Q: How does a small protein grip a site where greasy loop residues lie exposed among positively charged arginines?

A: It has to cover the hydrophobic side chains while leaving the nearby charges either paired or in water. That is the problem posed by this target, a flavodoxin-like domain-containing protein from the Asgard group. Every structure and binding outcome here is computed, not measured.

Q: The target sequence is: MKRALVLYHSLFGNTKTVAMSLARGIEELGIEVDCMSIGEVDINEIPKHDLIAIGSPTHMIRPSKEMKEFLNQLRNIELRGLFGFSFDTRNESRMNKRSLLVLENSAARSIEGMMKRLKMKIIKPRVSSIVHGREGPLDIGAEEKFHQIGREIGTILTN

The starting minibinder, our first incumbent, is: GKTVKVISNEEGNDFFDELEEKLNEYVKAHPDFTPEEIIDLVKEALESNGVKLIEKSYTDKEILLKFLYDDGEILKLKIEFKD

Here is the predicted structure of the unmutated complex.
């Protein structure tokens, strides 16, 4: 039986919401899924899964401080060969239309980079979900998007 | 023509690799660029994300910038001009 672990840090519930949607999508393919906060996970249980998905809000071009600290702990764990998926919640860029510097401000980019450094297999490219304002709401369709991504991941895991 | 290299004190964040790529596109398209123009572009990119510019200086060879995160950590960027 394949097992998936969906981990998140969430300040206002938005990252938790898309993490739960992702988990539901994966579970529909008959995969055992654990979905929990990084503050709740037993780090020794992580390598016992076939897929590790990690999501964070983006705070000023980087993951939350809590997520940054968690990612550093992963350096001490053997995760080689496990599947990885990264995601974030973030505001859309507010750069001036005349600016020539349109840059990705994504915590998922940093998480995916760590997964690659740990020699994990990236099962799908990283995904961002837009959050409006400081606390939400999520952009329309975000939950369905993540549910569908979860089904796609589940399909890959069962083949 | 000149190129630039971006060096940061933050490992594992591809944001700064993308910044380097975009700045190189800019200097190629604007060979009469000034260091002040580069500083303004970088300032806009980071301050639109809430990271505040707190120190700037430059020479004919490099720009040095410090930005402040809301938790008090400092982002240090060096932008070197290469011939």
């Amino acid at each position: 039986m394949k097992r998936a672990l969906v981990l998140y840090h969430s300040l206002f519930g938005n990252t938790k919401t898309v993490a739960m949607s992702l988990a539901r999508g994966i579970e529909e393919l008959g995969i055992e899924v654990d979905c929990m906060s990084i503050g709740e996970v037993d780090i020794n249980e992580i390598p016992k899964h076939d897929l590790i998905a990690i999501g964070s809000p983006t705070h000023m071009i980087r993951p939350s401080k809590e997520m940054k600290e968690f990612l550093n702990q992963l350096r001490n764990i053997e995760l080689r060969g496990l599947f990885g998926f990264s995601f974030d919640t973030r505001n859309e860029s507010r750069m001036n239309k005349r600016s020539l510097l349109v840059l990705e401000n994504s915590a998922a980019r940093s998480i995916e980079g760590m997964m690659k450094r740990l020699k994990m297999k990236i099962i799908k490219p990283r995904v961002s979900s837009i959050v409006h304002g400081r606390e939400g709401p999520l952009d329309i369709g975000a939950e369905e998007k993540f549910h569908q991504i979860g089904r796609e991941i589940g399909t890959i895991l069962t083949n | 023509g000149k190129t630039v290299k971006v060096i940061s004190n933050e490992e594992g964040n591809d944001f700064f690799d993308e910044l380097e790529e975009k700045l190189n596109e800019y200097v190629k398209a604007h060979p009469d660029f000034t260091p002040e123009e580069i500083i303004d572009l970088v300032k806009e990119a980071l301050e639109s994300n809430g990271v505040k510019l707190i120190e700037k200086s430059y020479t004919d060879k490099e720009i040095l910038l410090k930005f402040l995160y809301d938790d008090g950590e400092i982002l240090k960027l060096k932008i070197e001009f290469k011939d």

Each variant edits the incumbent, the best binder so far. In D14R+L23I, the original D14 rests against target R109, and L23 against target L101. Does the pair reduce affinity?

A: Yes, predicted affinity drops, and no reliable pose emerges. An arginine facing target R109 may be repelled, though the two edits cannot be separated here.

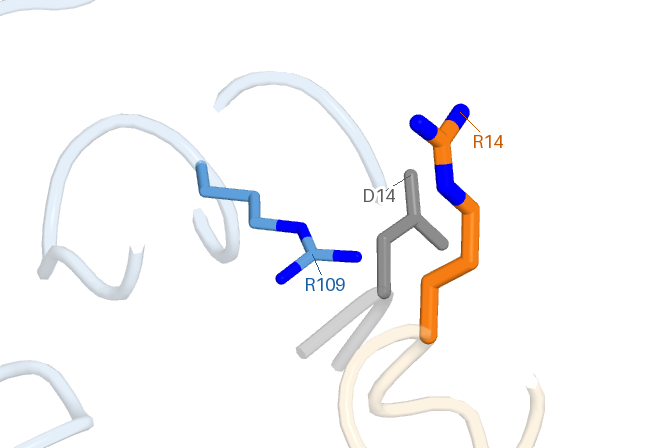
D14R beside target R109, with the old side chain gray, the new one orange and target residues blue. Throughout, dashed lines are the polar contacts of just the one model drawn; the text goes by what most predictions agree on, which may be fewer bonds.

Q: Binder F15 touches target I61, L103 and E104. Binder E18 touches target L103, pairs with R109 and hydrogen-bonds to the backbone of E104, close to its like charge. Is F15Y+E18D enhancing, neutral or detrimental?

A: Neutral in the predictions, so the incumbent stays. Y15 keeps the same partners, while D18 retains the salt bridge but gives up both the hydrogen bond and the close approach of like charges. Those changes may cancel.

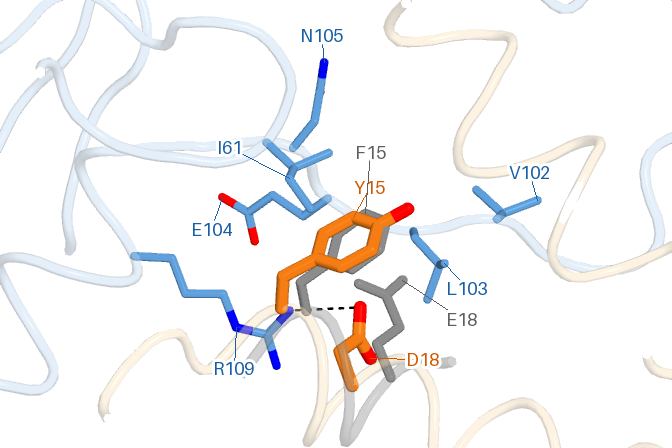
F15Y+E18D with target I61, L103, E104 and R109.

Q: Y69, on the binder's third strand, lies against target M60 and R62. What is the effect of Y69Q?

A: Negative, as modelled. The binder has no dependable placement, which suggests that glutamine cannot replace the broad surface a ring offers those long side chains.

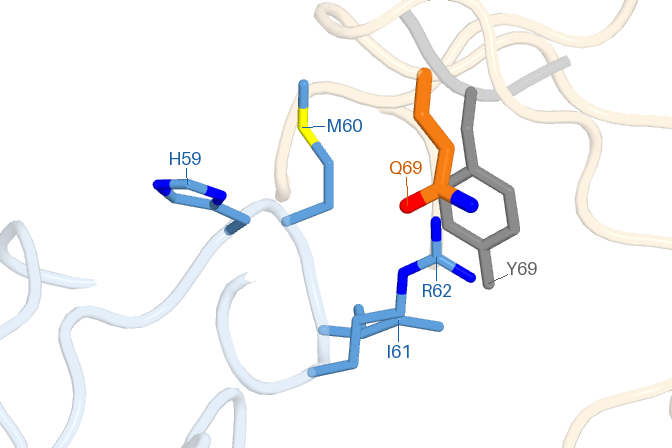
Y69Q with target H59, M60, I61 and R62.

Q: D14L+F15L+E18F replaces both acids next to target R109 and the ring on target I61, L103 and E104. True or false: it would outperform the incumbent.

A: False, it is predicted to underperform, with no clear binding mode. Removing the arginine's acidic partners is a plausible cost, but so is losing the ring at position 15.

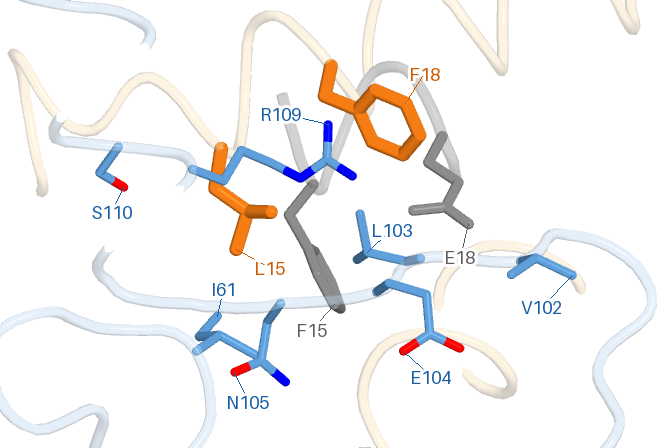
F15L+E18F with target I61, L103, E104 and R109.

Q: Is the binder worse after D14K alone, which changes the loop aspartate beside target R109?

A: Yes, it is expected to bind worse, and its pose is uncertain. This isolates position 14 and suggests that a positive charge is unwelcome there, which also fits the variant containing D14R.

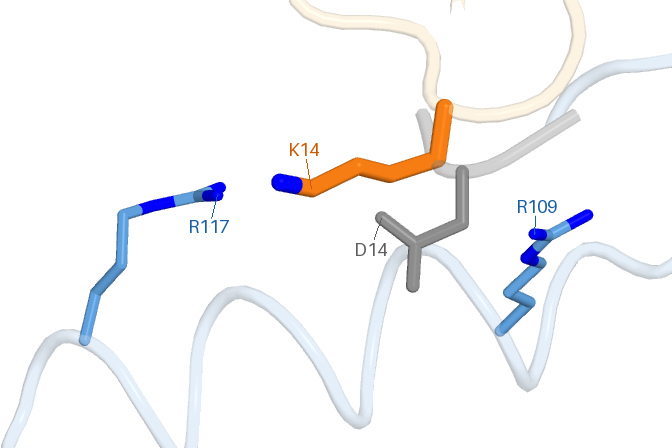
D14K with target R109 and R117.

Q: Binder E10 and E73 form salt bridges with target R62, E73 also with target K65, and binder L19 touches target L103. Does E10K+L19I+E73D reduce affinity?

A: Yes, computed affinity falls, and no trustworthy pose remains. Reversing one charge and shortening another acid could weaken the pairing around target R62, although the branched isoleucine may also fit poorly.

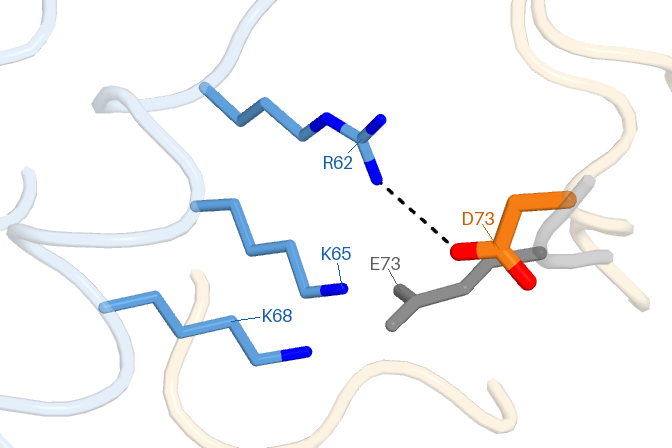
E73D with target R62, K65 and K68.

Q: Binder G12 only grazes target S110 and R117. Binder F15 covers target I61, L103 and E104, and E18 pairs with target R109 beside E104. How would you classify G12F+F15Y+E18Q?

A: Enhancing, by prediction, and it becomes the incumbent. F12 reaches target R75 and M114, and Y15 touches target I61, L103 and N105. Q18 loses the salt bridge but keeps the hydrogen bond to the backbone of target E104, now without a like charge. Binder D14 also gains a salt bridge to target R109. Added surface and less repulsion could both help, but no edit earns the credit alone.

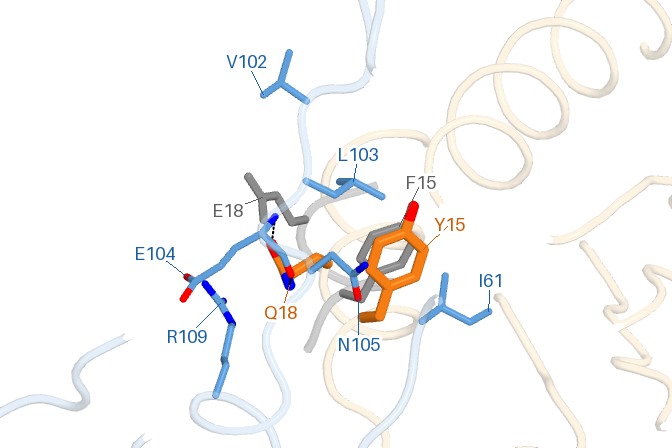
F15Y+E18Q with target I61, L103, E104, N105 and R109.

Q: V42, in the binder's second helix, just brushes target L101. What is the effect of V42D?

A: Negative, the predictions say. The pose shifts, D42 hardly reaches target N96, and binder Q18 loses its hydrogen bond to target E104. Aspartate may unsettle a helical position better suited to a nonpolar residue.

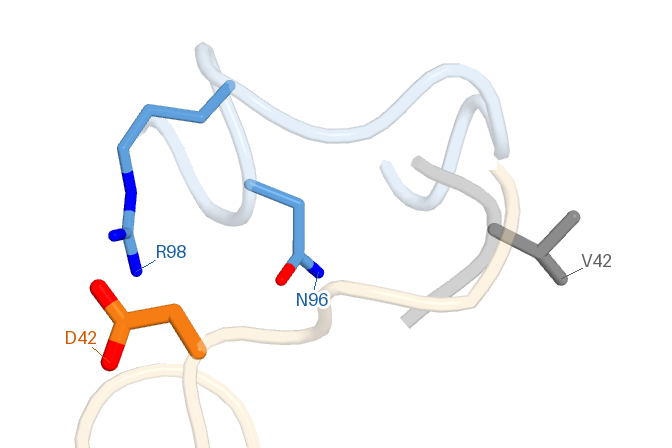
V42D with target N96 and R98, the old binder laid onto the new pose.

Q: Binder N13 hydrogen-bonds to the backbone of target I61. Binder Y15 touches target I61, L103 and N105, while N49 touches target I61 and hydrogen-bonds to N105. True or false: N13L+Y15F+N49S would beat the incumbent.

A: False, the two are predicted to tie, and the edits are not kept. L13 meets target I61 and R62, F15 meets target L103 and E104, and S49 meets target M60. New packing may offset the lost hydrogen bonds.

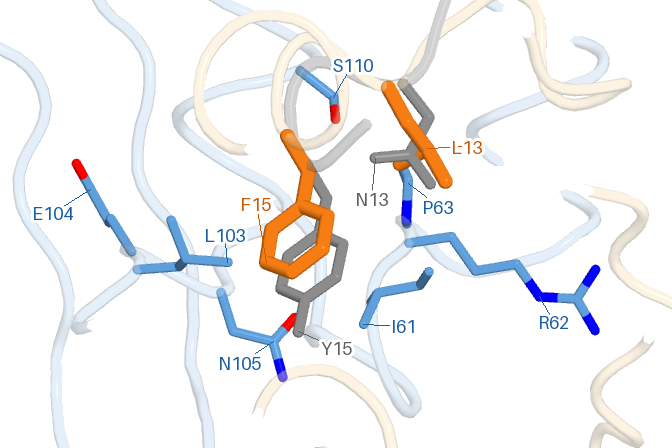
N13L+Y15F with target I61, R62, L103 and E104.

Q: The binder's loop residue D71 forms a salt bridge with target R62. Does D71H make a worse binder?

A: Yes, modelled binding is worse, with no settled pose. Histidine is mostly uncharged at neutral pH, so it probably cannot stand in for that acid.

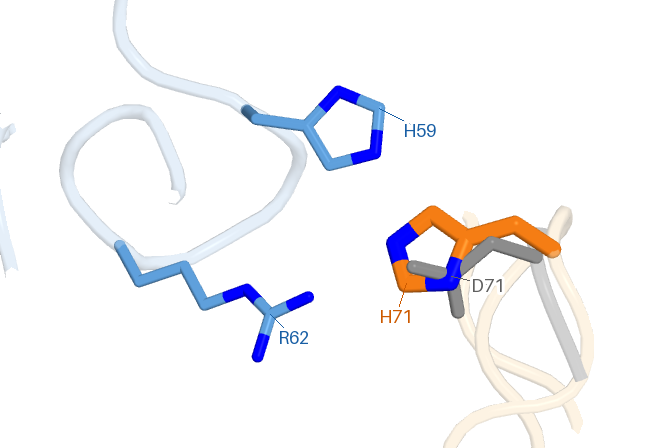
D71H with target H59 and R62.

Q: Does N49F reduce affinity? That asparagine sits against target I61 and hydrogen-bonds to target N105.

A: Yes, predicted affinity decreases. F49 touches target M60, I61 and N105, but the hydrogen bond is gone, as is one from binder E44 to target S99. The tied variant containing N49S loses both too, so the ring's bulk may be part of the trouble.

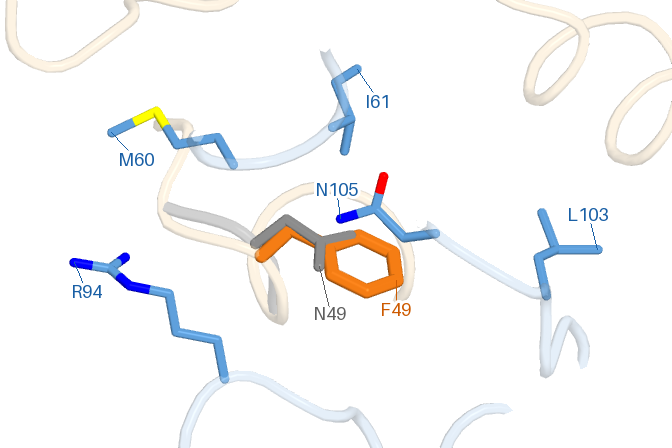
N49F with target M60, I61 and N105.

Q: Binder F16 contacts target I61, K22 contacts target L103, and Y69 spans target M60, I61 and R62. Is F16H+K22R+Y69R enhancing, neutral or detrimental?

A: Strongly detrimental, as computed, and the binder cannot be placed with confidence. Two aromatic contacts become more polar, and one brings a positive charge toward target R62. Either could contribute.

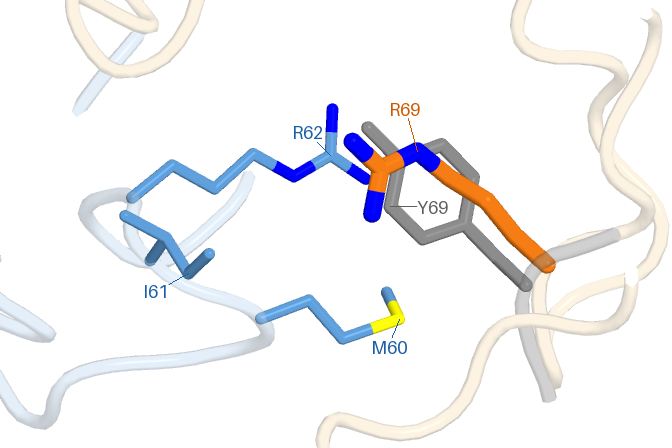
Y69R with target M60, I61 and R62.

Q: E37, in the binder's second helix, makes no lasting contact with the target. A verdict on E37I?

A: Positive, by a large predicted margin, and this is the new incumbent. I37 has no lasting contact either, but the pose shifts. Binder F12 and Y15 now lie against target R62, D14 pairs with target R117, and binder E10 loses its salt bridges. The contacts do not explain how this edit brings that about.

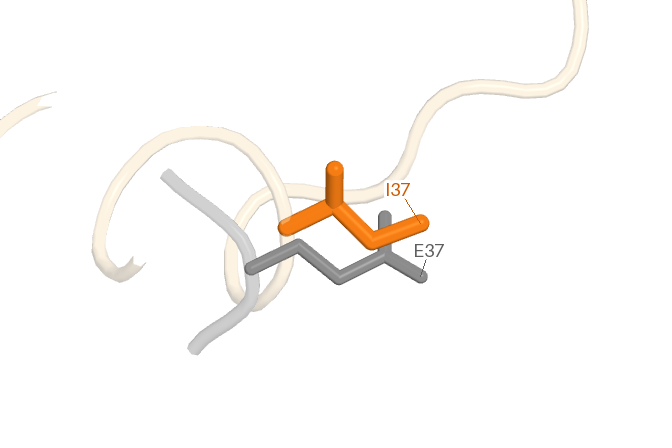
E37I, with no target residue close enough to draw.

Q: Binder F12 now touches target R62, and L46 touches target L103. Binder Q18 lies among target L103, E104 and R109, bonded to the E104 backbone. True or false: F12Y+Q18N+L46I would outperform the incumbent.

A: False, it is expected to fall far short, with no reliable pose. The shorter amide may miss the backbone, or the added hydroxyl or altered branching may disturb the fit. Even conservative edits can be costly together.

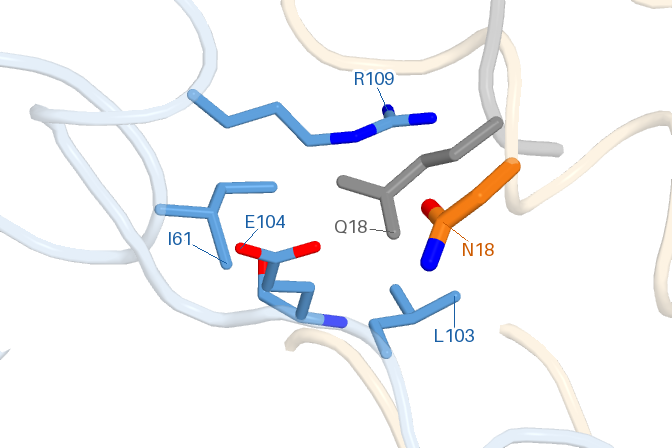
Q18N with target I61, L103, E104 and R109.

Q: Binder D17 forms a salt bridge with target R109, and V51 rests on target M60. Is the binder worse after D17E+V51I?

A: No, it is predicted to bind better, and both edits carry forward. I51 stays on target M60, and E17 only skims target R117. Binder E21 takes over the pairing with target R109, and K22 gains contact with target V102. Fuller coverage of the methionine or the rearranged charges could be responsible.

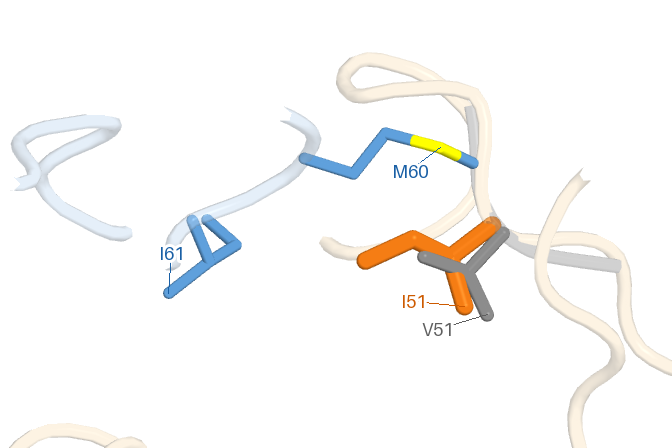
V51I with target M60 and I61.

Q: A29, in the binder's first helix, has no consistent target partner. Does A29E reduce affinity?

A: Yes, predicted affinity falls sharply. E29 finds no partner either, yet binder F12 leaves target R62 for K68 and L71, and binder D14 loses a salt bridge with target R75. Why the edit acts at a distance is unclear.

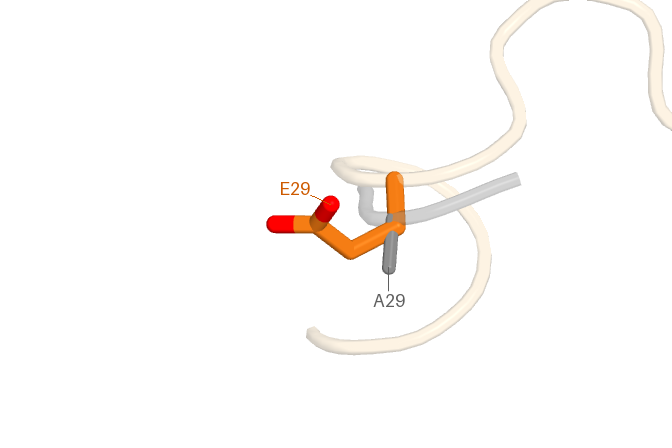
A29E, with no target residue near enough to show.

Q: Binder Y26 leans on target L100, while binder V27 and K56 have no regular contact across the interface. How would you classify Y26F+V27I+K56Y?

A: Detrimental, with a large computed loss. F26 still touches target L100, but binder F12 again leaves target R62, and D14 loses its bridge to target R75. The edits may alter how the binder sits, though their own contacts offer no explanation.

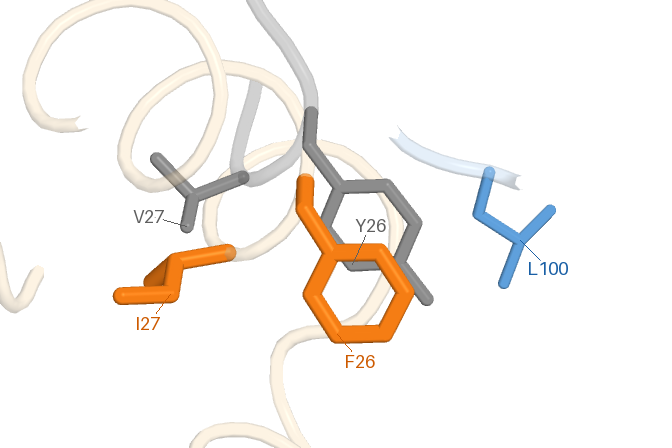
Y26F+V27I with target L100.

Q: Binder E21 pairs with target R109. Binder Y69 lies on target M60 and R62 and hydrogen-bonds to the M60 backbone. What does E21M+Y69H do to binding?

A: Negative, and heavily so in the predictions, leaving no credible pose. Methionine cannot form the salt bridge, and histidine lacks tyrosine's reach, so both may contribute.

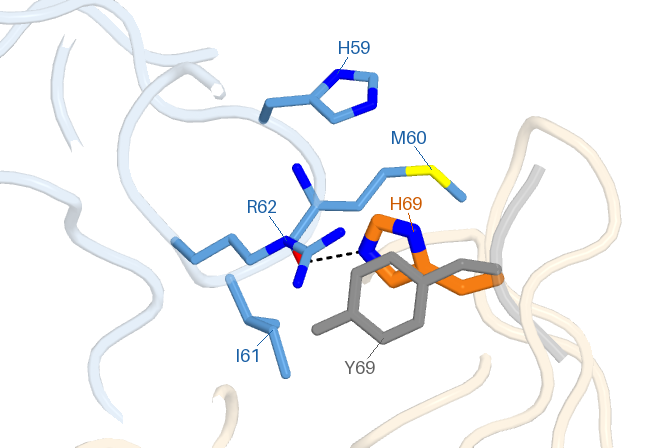
Y69H with target H59, M60, I61 and R62.

Q: Which design comes out best overall?

A: The one carrying G12F+F15Y+D17E+E18Q+E37I+V51I. It has a confidently modelled interface and is predicted to bind far better than the start. Its sequence is: GKTVKVISNEEFNDYFEQLEEKLNEYVKAHPDFTPEIIIDLVKEALESNGIKLIEKSYTDKEILLKFLYDDGEILKLKIEFKD

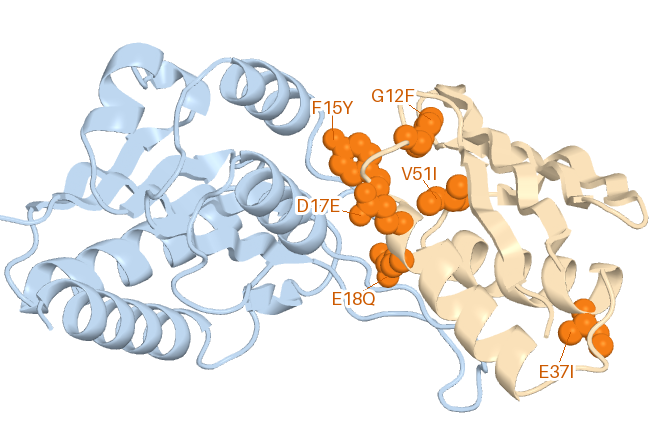
The final complex, with the target pale blue, the binder pale orange and side chains that differ from the start as orange spheres.

Q: So what does this target want from a binder?

A: The predictions favor nonpolar cover for two target loops. On one, binder F16, I51 and Y69 cover target M60 and I61, while the rings of F12, Y15 and Y69 lie against target R62. On the other, binder L19, L23, Y26, L41 and L46 meet target L100, L101 and L103.

Around those patches they favor acids facing arginines: binder D14 for target R75 and R117, E21 for target R109, and E73 for target R62, with aspartate also preferred to histidine at binder position 71. Neutral amides at binder positions 18 and 49 supply hydrogen bonds to the target's E104 backbone and to N105.

In the binder, they disfavor a positive charge at 14, a bulky ring at 49 and giving up the tyrosine at 69. Helix positions with little or no target contact matter too: at 29, 37 and 42, a nonpolar side chain is predicted to bind better than the acid it is compared with.